# Substitutions in a nanobody against a WG repeat-containing protein

The target is a WG repeat-containing protein from Bacteroidales.

Target sequence: MDSTNWVFVDKEMNIISEEYEDVQPFNEGYAAVKKNNLWGYIDTTFQVKISYKYDQCSSFKNGLASFEIRGGKSLIIEGYINKKGEVVWQKEYSNWQ

Starting nanobody (VHH), numbered sequentially along the chain: QVQLVESGGGLVQAGGSLRLSCAASGYLSGNTYMGWFRQAPGKEREGVAAMGLSSGTTLYADSVKGRFTISRDKGKNTVYLQMDSLKPEDTATYYCAAMPWTPDPLIVKHWGQGTQVTVSS

Predicted starting complex, target first:
Amino acid sequence: MDSTNWVFVDKEMNIISEEYEDVQPFNEGYAAVKKNNLWGYIDTTFQVKISYKYDQCSSFKNGLASFEIRGGKSLIIEGYINKKGEVVWQKEYSNWQ
Amino acid sequence: QVQLVESGGGLVQAGGSLRLSCAASGYLSGNTYMGWFRQAPGKEREGVAAMGLSSGTTLYADSVKGRFTISRDKGKNTVYLQMDSLKPEDTATYYCAAMPWTPDPLIVKHWGQGTQVTVSS
């Protein structure tokens, strides 16, 4: 099977997660994972803690992660969330083109 | 983009041997692990063996320890899997994989297209 699907693997060569469209490494107890073209976050038990809704996002650093949500061609929301998935700051702007 | 090219699969009788190779094209950091996963029909893909390209550290699944040996071409992005004492249970499609080094757990980022290994009883 030729695939770009991403999985996590332990030191005993076991596949320990479902397949994702993209992933980021764990940091501060969370990993960003992509399904259905949207990012969310899982914890170290591989349970979804922040639901899939971001078009782009970062790993957590100092308890915060950046995100981007695109609301069509011209609307972009970007900001930061905490580990509960609560927005701590955001800015909305239009990209008129 | 990294592409992985496997070779060496085939038909063999139980007790026989095969040697798989996998070469990566494109950029891989020296911290990358390369190795193999396998998938038999109707079963989930499972890990077989992996090796750190820079460190030389090897990982083996328990089911292949003592029978399979992973090795590398030092200075190249190529790994080999020597499979000895093959059993019908080793029949599967073998996929080369590249895994950027991360603190536990590892992440599989790139897969090859697979090569068939069939072990007849």
């Amino acid at each position: 099977m030729d695939s770009t699907n991403w999985v996590f693997v332990d030191k005993e060569m076991n596949i320990i997660s479902e397949e994702y469209e993209d992933v980021q490494p764990f940091n501060e107890g969370y990993a960003a994972v992509k399904k259905n073209n949207l990012w969310g976050y899982i914890d170290t038990t591989f349970q979804v803690k922040i639901s899939y809704k971001y078009d782009q996002c970062s790993s957590f650093k100092n308890g915060l992660a950046s995100f981007e949500i695109r609301g069509g061609k011209s609307l972009i929301i970007e900001g930061y969330i905490n580990k509960k998935g609560e927005v701590v700051w955001q800015k909305e702007y239009s990209n008129w083109q | 983009q990294v592409q992985l090219v496997e070779s060496g699969g085939g038909l063999v009788q139980a007790g026989g041997s095969l040697r798989l190779s996998c070469a990566a094209s494109g950029y891989l950091s020296g911290n990358t692990y390369m190795g193999w996963f396998r998938q038999a029909p109707g079963k989930e893909r499972e890990g077989v063996a992996a090796m750190g390209l820079s460190s030389g550290t090897t990982l083996y699944a328990d089911s292949v320890k003592g029978r399979f040996t992973i090795s590398r071409d030092k200075g190249k992005n190529t790994v080999y899997l020597q499979m000895d004492s093959l059993k019908p249970e080793d029949t599967a499609t073998y996929y080369c994989a590249a895994m950027p080094w991360t603190p536990d757990p590892l992440i599989v980022k790139h897969w090859g297209q697979g090569t068939q290994v069939t072990v007849s009883s």

All structures and binding outcomes here are computed by a model, and none has been measured experimentally.

## Trial 1: Thr102Asn and Pro105Val

Thr102Asn and Pro105Val, both in the binder's CDR3, are together predicted to be beneficial. Asn102 keeps threonine's contact with target Pro25 and also reaches target Phe26, hydrogen bonding to its backbone. Val105 retains target Phe8 but gives up proline's contacts with Ile16 and Phe26. Elsewhere, binder Arg45 leaves target Ile15 and binder Asp104 leaves target Lys11. The new hydrogen bond may outweigh these losses, though neither substitution can be credited alone. This design becomes the incumbent.

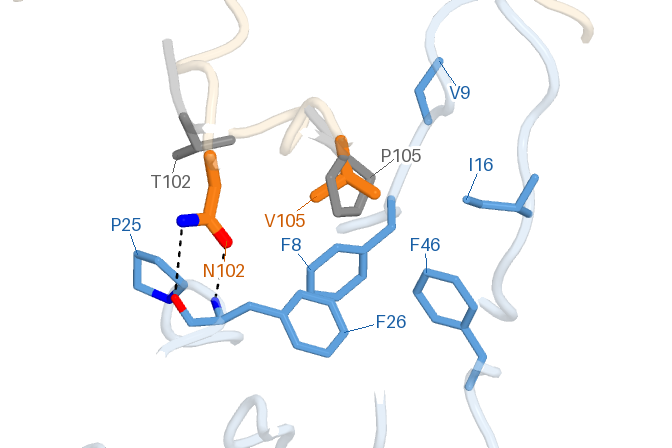
Pro105Val and Thr102Asn, with old side chains in gray, new ones in orange, and target residues including Phe8, Ile16, Pro25 and Phe26 in blue. Here and below, any dashes link polar atoms that lie close in one sampled model; the discussion ignores those that don't recur across predictions.

## Trial 2: Ala50Gly and Leu106Tyr

Pairing Ala50Gly in CDR2 with Leu106Tyr in CDR3 is predicted to be neutral. Without its methyl group, position 50 only grazes target Met13, which binder Met99 now contacts. Tyr106 preserves the main-chain hydrogen bond to target Val9 and lies along Val9, Asp10 and Lys11. Gain and loss may cancel, or both may be minor. The incumbent stays.

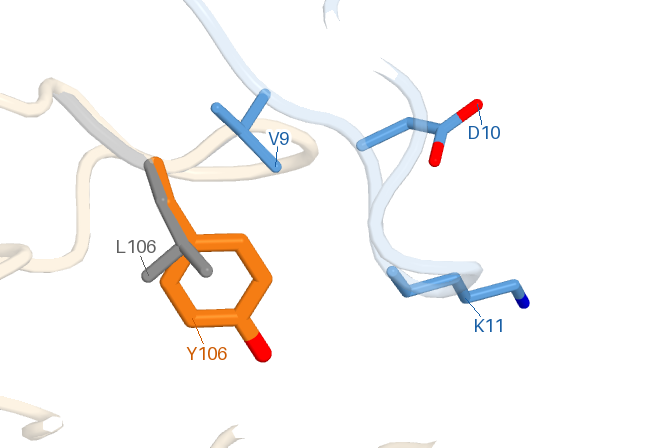
Leu106Tyr beside target Val9, Asp10 and Lys11.

## Trial 3: Val105Trp and Lys109Tyr

With Val105Trp and Lys109Tyr in CDR3, the design is about as likely to bind as the incumbent, by the model. Where valine meets only target Phe8, the indole also reaches Ile16, Phe26, Thr44 and Phe46. Tyr109 rests against target Trp6, as lysine does. The broader footprint brings this pair no net advantage, and neither substitution is kept.

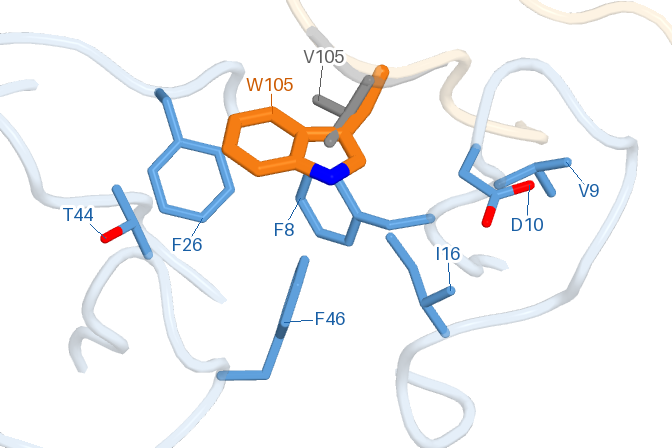
Val105Trp among target residues including Phe8, Ile16, Phe26, Thr44 and Phe46.

## Trial 4: Val105Ser

The predicted effect of Val105Ser is negative. Valine sits against the ring of target Phe8, whereas the serine variant cannot be placed reliably, so its contacts are unknown. A small polar side chain is plausibly a poor partner for an aromatic surface that accommodates proline, valine and tryptophan. Val105 remains.

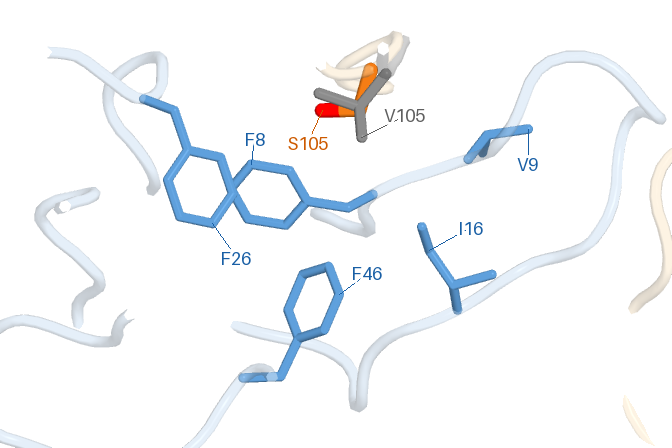
Val105Ser with target Phe8, Val9, Ile16, Phe26 and Phe46.

## Trial 5: Val108Phe

Val108Phe, further along CDR3, is predicted to be neutral. The main-chain hydrogen bond to target Val7 survives, while the side chain moves its contact from Val7 to Val9. Binder Pro100 and Trp101 pick up target Trp6, and binder Arg45 regains target Ile15, but Asn102 loses its hold on target Pro25 and Phe26, hydrogen bond included. This looks like an even trade, and the incumbent is unchanged.

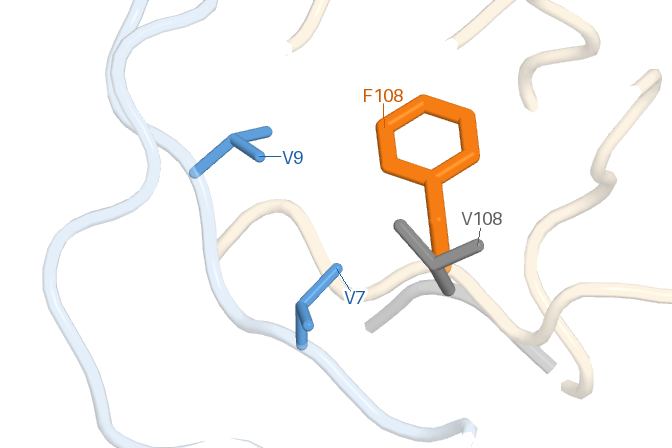
Val108Phe next to target Val7 and Val9.

## Trial 6: Leu106His

Leu106His makes the design far less likely to bind, by the model. Leucine's backbone pairs with that of target Val9, in a strand, and with histidine the model finds no convincing arrangement. Ring bulk alone is an unlikely cause, since tyrosine is accommodated alongside Ala50Gly. The more polar imidazole may suit this strand edge poorly. The incumbent keeps leucine.

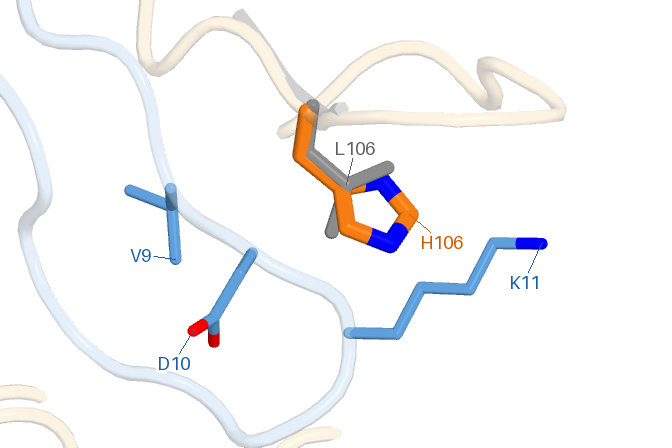
Leu106His with target Val9, Asp10 and Lys11.

## Trial 7: Lys109Phe

Lys109Phe, near the end of CDR3, has a positive predicted effect. Both side chains lie against target Trp6, so the difference is probably in the quality of that contact: a phenyl ring offers the indole a rigid, nonpolar surface in place of a flexible, charged chain. Tyrosine shows no such gain in trial 3, but its hydroxyl or the accompanying Val105Trp could have offset one. Phe109 joins the incumbent.

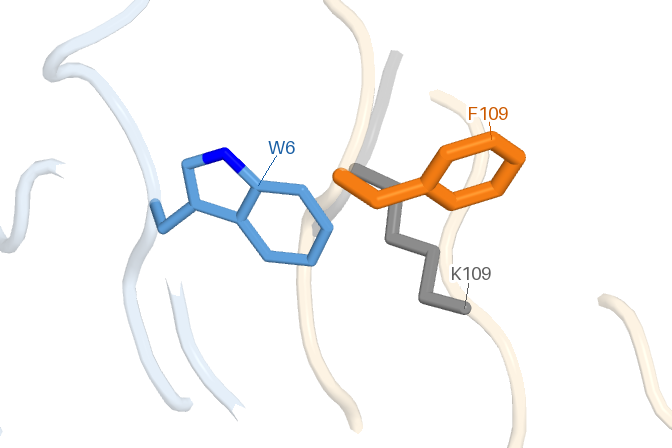
Lys109Phe beside target Trp6.

## Trial 8: Ala50Ser and Leu106Ile

The combination of Ala50Ser and Leu106Ile is predicted to be strongly deleterious. In the incumbent, Ala50 touches target Met13, and Leu106 both leans on target Val9 and hydrogen bonds to its backbone. The variant has no trustworthy bound structure. A hydroxyl beside methionine could be responsible, as could branching close to the paired backbone, and this trial cannot separate them. Both are discarded.

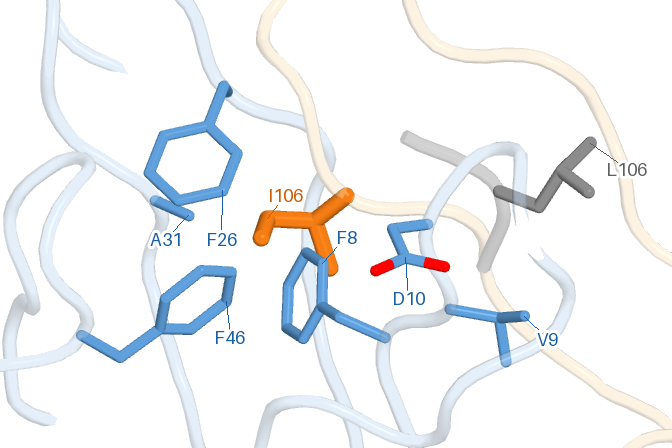
Leu106Ile, with the variant laid onto the earlier design's pose, among target residues including Phe8, Val9, Asp10 and Phe26.

## Trial 9: Val108Ile

For Val108Ile, the predicted effect is strongly negative. Valine contacts target Val7 and pairs with its backbone. Isoleucine does neither and turns up against target Trp6, Val23 and Pro25, the patch normally occupied by binder Ile107. This suggests that the CDR3 strand has slipped out of register. Size alone cannot explain it, because the larger phenylalanine keeps the pairing. Val108 stays.

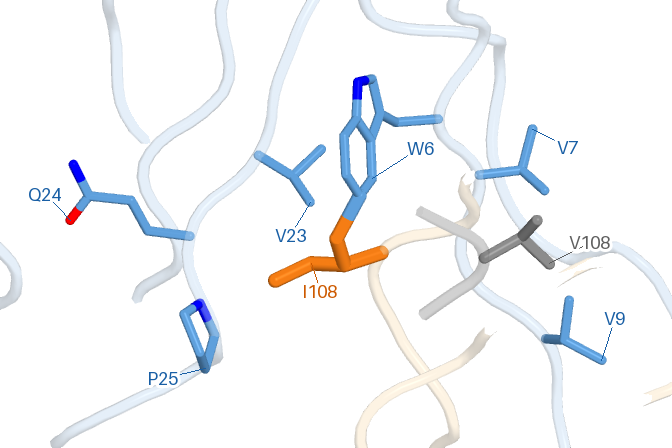
Val108Ile with target residues including Trp6, Val7, Val23 and Pro25.

## Trial 10: Leu106Ile

On its own, Leu106Ile is predicted to be strongly deleterious. Leucine's contact and backbone pairing with target Val9 give way to a complex the model cannot settle. This substitution is therefore enough to produce a loss like that of trial 8, leaving the effect of Ala50Ser unknown. As the two residues are isomers, shape is the likely issue, with isoleucine branching at the beta carbon. The incumbent stands.

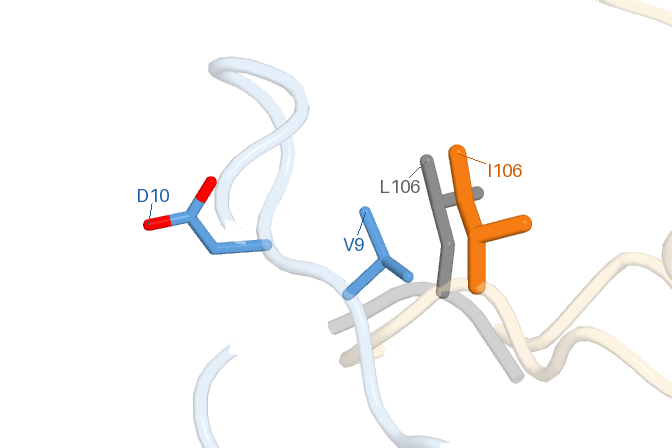
Leu106Ile beside target Val9 and Asp10.

## Trial 11: Ala50Met and Ile107Tyr

Ala50Met in CDR2 and Ile107Tyr in CDR3 leave the design much less likely to bind, by the model. Met50 still meets target Met13. Ile107, however, nestles among target Trp6, Phe8, Val23 and Pro25, whereas Tyr107 lies by target Val9 and Lys11 and pairs with the Val9 backbone.

The binder shifts, bringing its Leu106 to target Ile16 and Phe46 and its Arg45 to target Ile15. It loses the hydrogen bonds from Gly47 to target Met13 and from Asn102 to target Phe26, along with Leu59's contact with target Lys11. Tyrosine may be too large for the isoleucine site, although Met50 could contribute. Neither is carried forward.

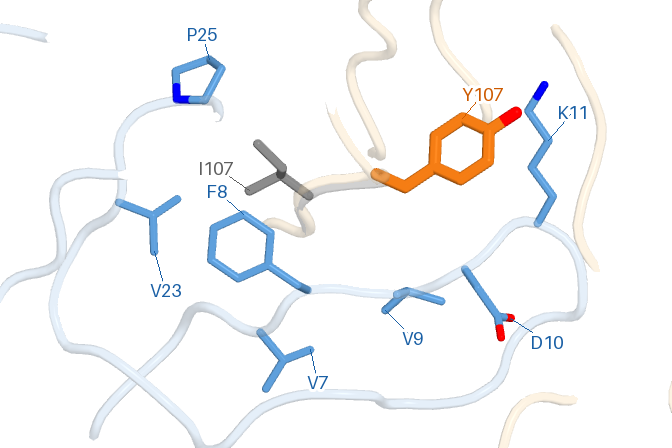
Ile107Tyr with target residues including Phe8, Val9, Lys11, Val23 and Pro25.

## Trial 12: Pro100Lys

Pro100Lys, early in CDR3, is predicted to be strongly beneficial. Proline has no consistent contact with the target, and lysine merely brushes target Trp6, so direct contacts do not explain the result. Removing proline's backbone constraint might let the loop present its other residues better, but that is conjecture. The variant becomes the incumbent.

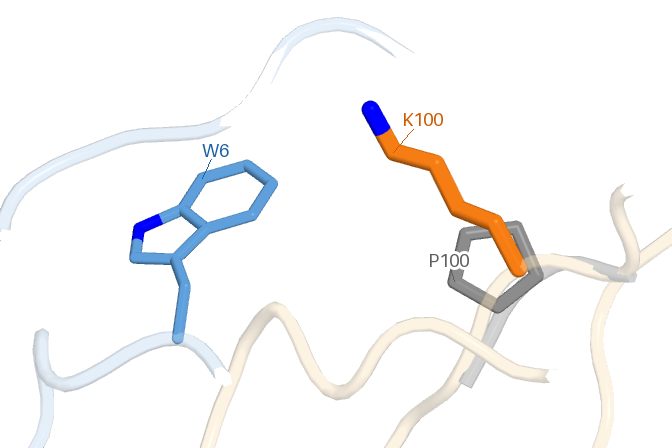
Pro100Lys near target Trp6.

## Trial 13: Leu59Ile and Asn102Ser

Together, Leu59Ile in CDR2 and Asn102Ser in CDR3 have a negative predicted effect. Ile59 keeps target Met13 but loses leucine's contact with Lys11. Ser102 still touches target Pro25 and hydrogen bonds to the Phe26 backbone, yet no longer rests against that residue. Each substitution gives up some packing, and either could account for the decline. The incumbent is retained.

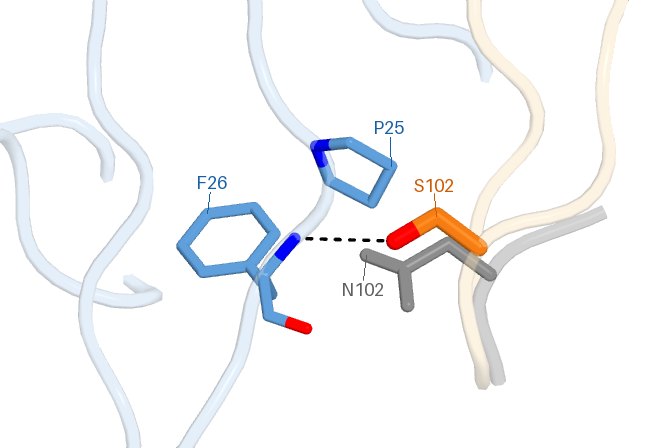
Asn102Ser beside target Pro25 and Phe26.

## Trial 14: Ile107Thr

By the model, Ile107Thr makes binding far less likely. Of isoleucine's partners on the target, threonine keeps Trp6 and loses Phe8, Val23 and Pro25. A shorter side chain probably underfills this hydrophobic site while introducing a hydroxyl that is costly to bury. Ile107 remains.

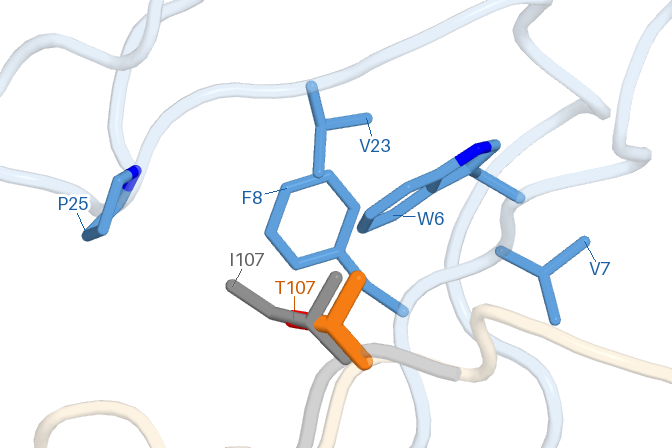
Ile107Thr among target Trp6, Val7, Phe8, Val23 and Pro25.

## Trial 15: Asn31Val and Ile107Val

Asn31Val in CDR1, combined with Ile107Val, is predicted to be neutral. Neither residue at position 31 engages the target consistently. Val107 holds target Trp6 and Phe8 but falls short of Val23 and Pro25.

The loop adjusts around it. Binder Asn102 trades packing against target Phe26 for Phe8 and gains a hydrogen bond to the target Gln24 backbone, binder Pro103 meets target Phe26, and binder Trp101 and Asp104 lose their contact and salt bridge, respectively, with target Lys11. Since valine and threonine are similar in size, polarity looks like the larger problem in trial 14. The incumbent stays.

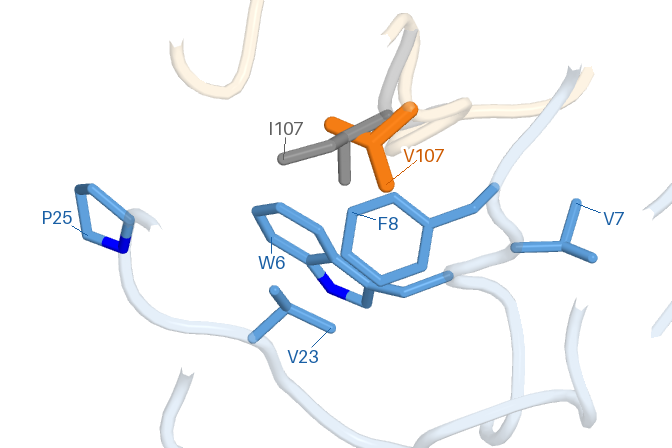
Ile107Val with target Trp6, Val7, Phe8, Val23 and Pro25.

## Trial 16: Asn102Arg

Asn102Arg is predicted to be strongly deleterious. Arginine stays beside target Pro25 but loses both the contact with Phe26 and the hydrogen bond to its backbone. That backbone seems best reached by a short polar side chain, as asparagine and serine both manage it, and arginine's length or charge may interfere. Asn102 is kept.

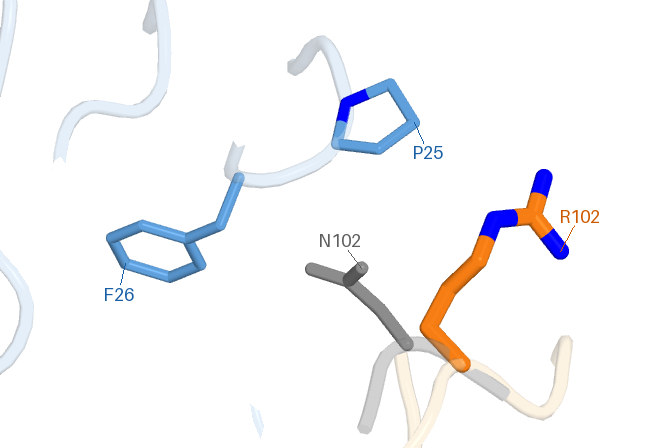
Asn102Arg next to target Pro25 and Phe26.

## Trial 17: Val108Leu

The predicted effect of Val108Leu is negative. Leucine preserves valine's contact and main-chain hydrogen bond with target Val7, and binder Leu106 even gains a contact with target Val9. These contacts do not account for the decline. The incumbent keeps valine.

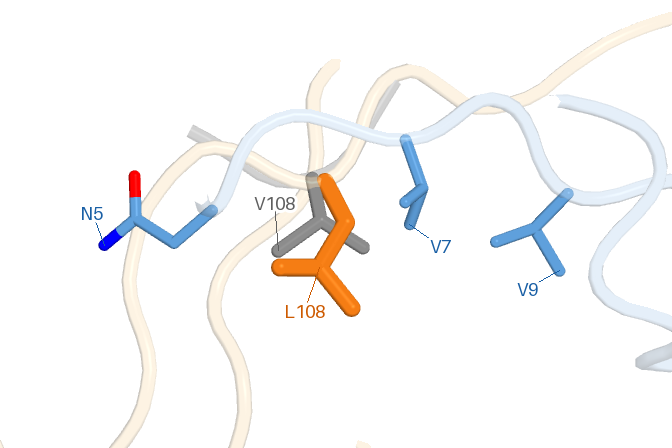
Val108Leu with target Asn5, Val7 and Val9.

## The final design

The best design is the incumbent from trial 12, carrying Pro100Lys, Thr102Asn, Pro105Val and Lys109Phe. By the model, it is far more likely to bind than the starting nanobody, and its interface is predicted with confidence.

Final sequence: QVQLVESGGGLVQAGGSLRLSCAASGYLSGNTYMGWFRQAPGKEREGVAAMGLSSGTTLYADSVKGRFTISRDKGKNTVYLQMDSLKPEDTATYYCAAMKWNPDVLIVFHWGQGTQVTVSS

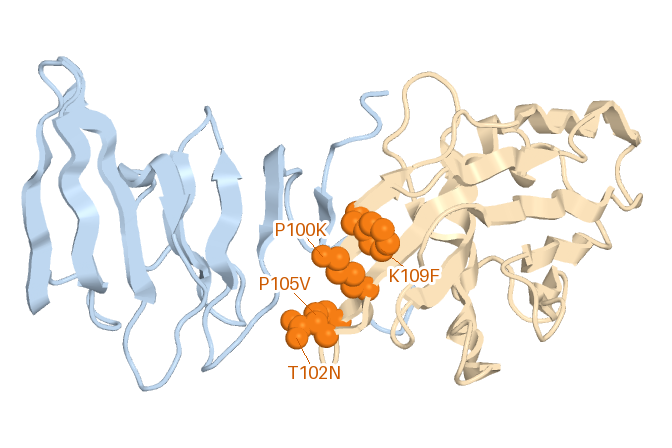
The whole final complex, with the target in pale blue, the binder in pale orange and side chains that differ from the start as orange spheres.

## What this target wants from a binder

The predictions favor a CDR3 that runs along the target's strand, with binder positions 106 and 108 hydrogen bonded, backbone to backbone, to target Val9 and Val7. Leucine suits 106 and valine suits 108, while Tyr106 (with Ala50Gly) and Phe108 are tolerated.

Around this pairing, the model prefers nonpolar side chains. Position 107 needs a compact aliphatic residue for the site formed by target Trp6, Phe8, Val23 and Pro25. Val105 covers target Phe8, and Phe109 is favored over lysine against target Trp6. At 102, asparagine supplies both packing and a hydrogen bond to the backbone of target Phe26. Lysine is much preferred to proline at 100, despite little direct contact.

The modelled interface also gathers binder Phe37, Gly47, Ala50 and Leu59 around target Met13, places binder Trp111 by target Ser3 and Asn5, and engages target Lys11 through binder Leu59, Trp101 and a salt bridge from Asp104. No trial isolates these contributions.

The predictions argue against serine at 105, histidine at 106, threonine at 107 and arginine at 102, and possibly against a bulky ring at 107. They also disfavor the seemingly conservative Leu106Ile, Val108Ile and Val108Leu, which suggests that along the paired strand a side chain needs a suitable shape as well as a nonpolar surface.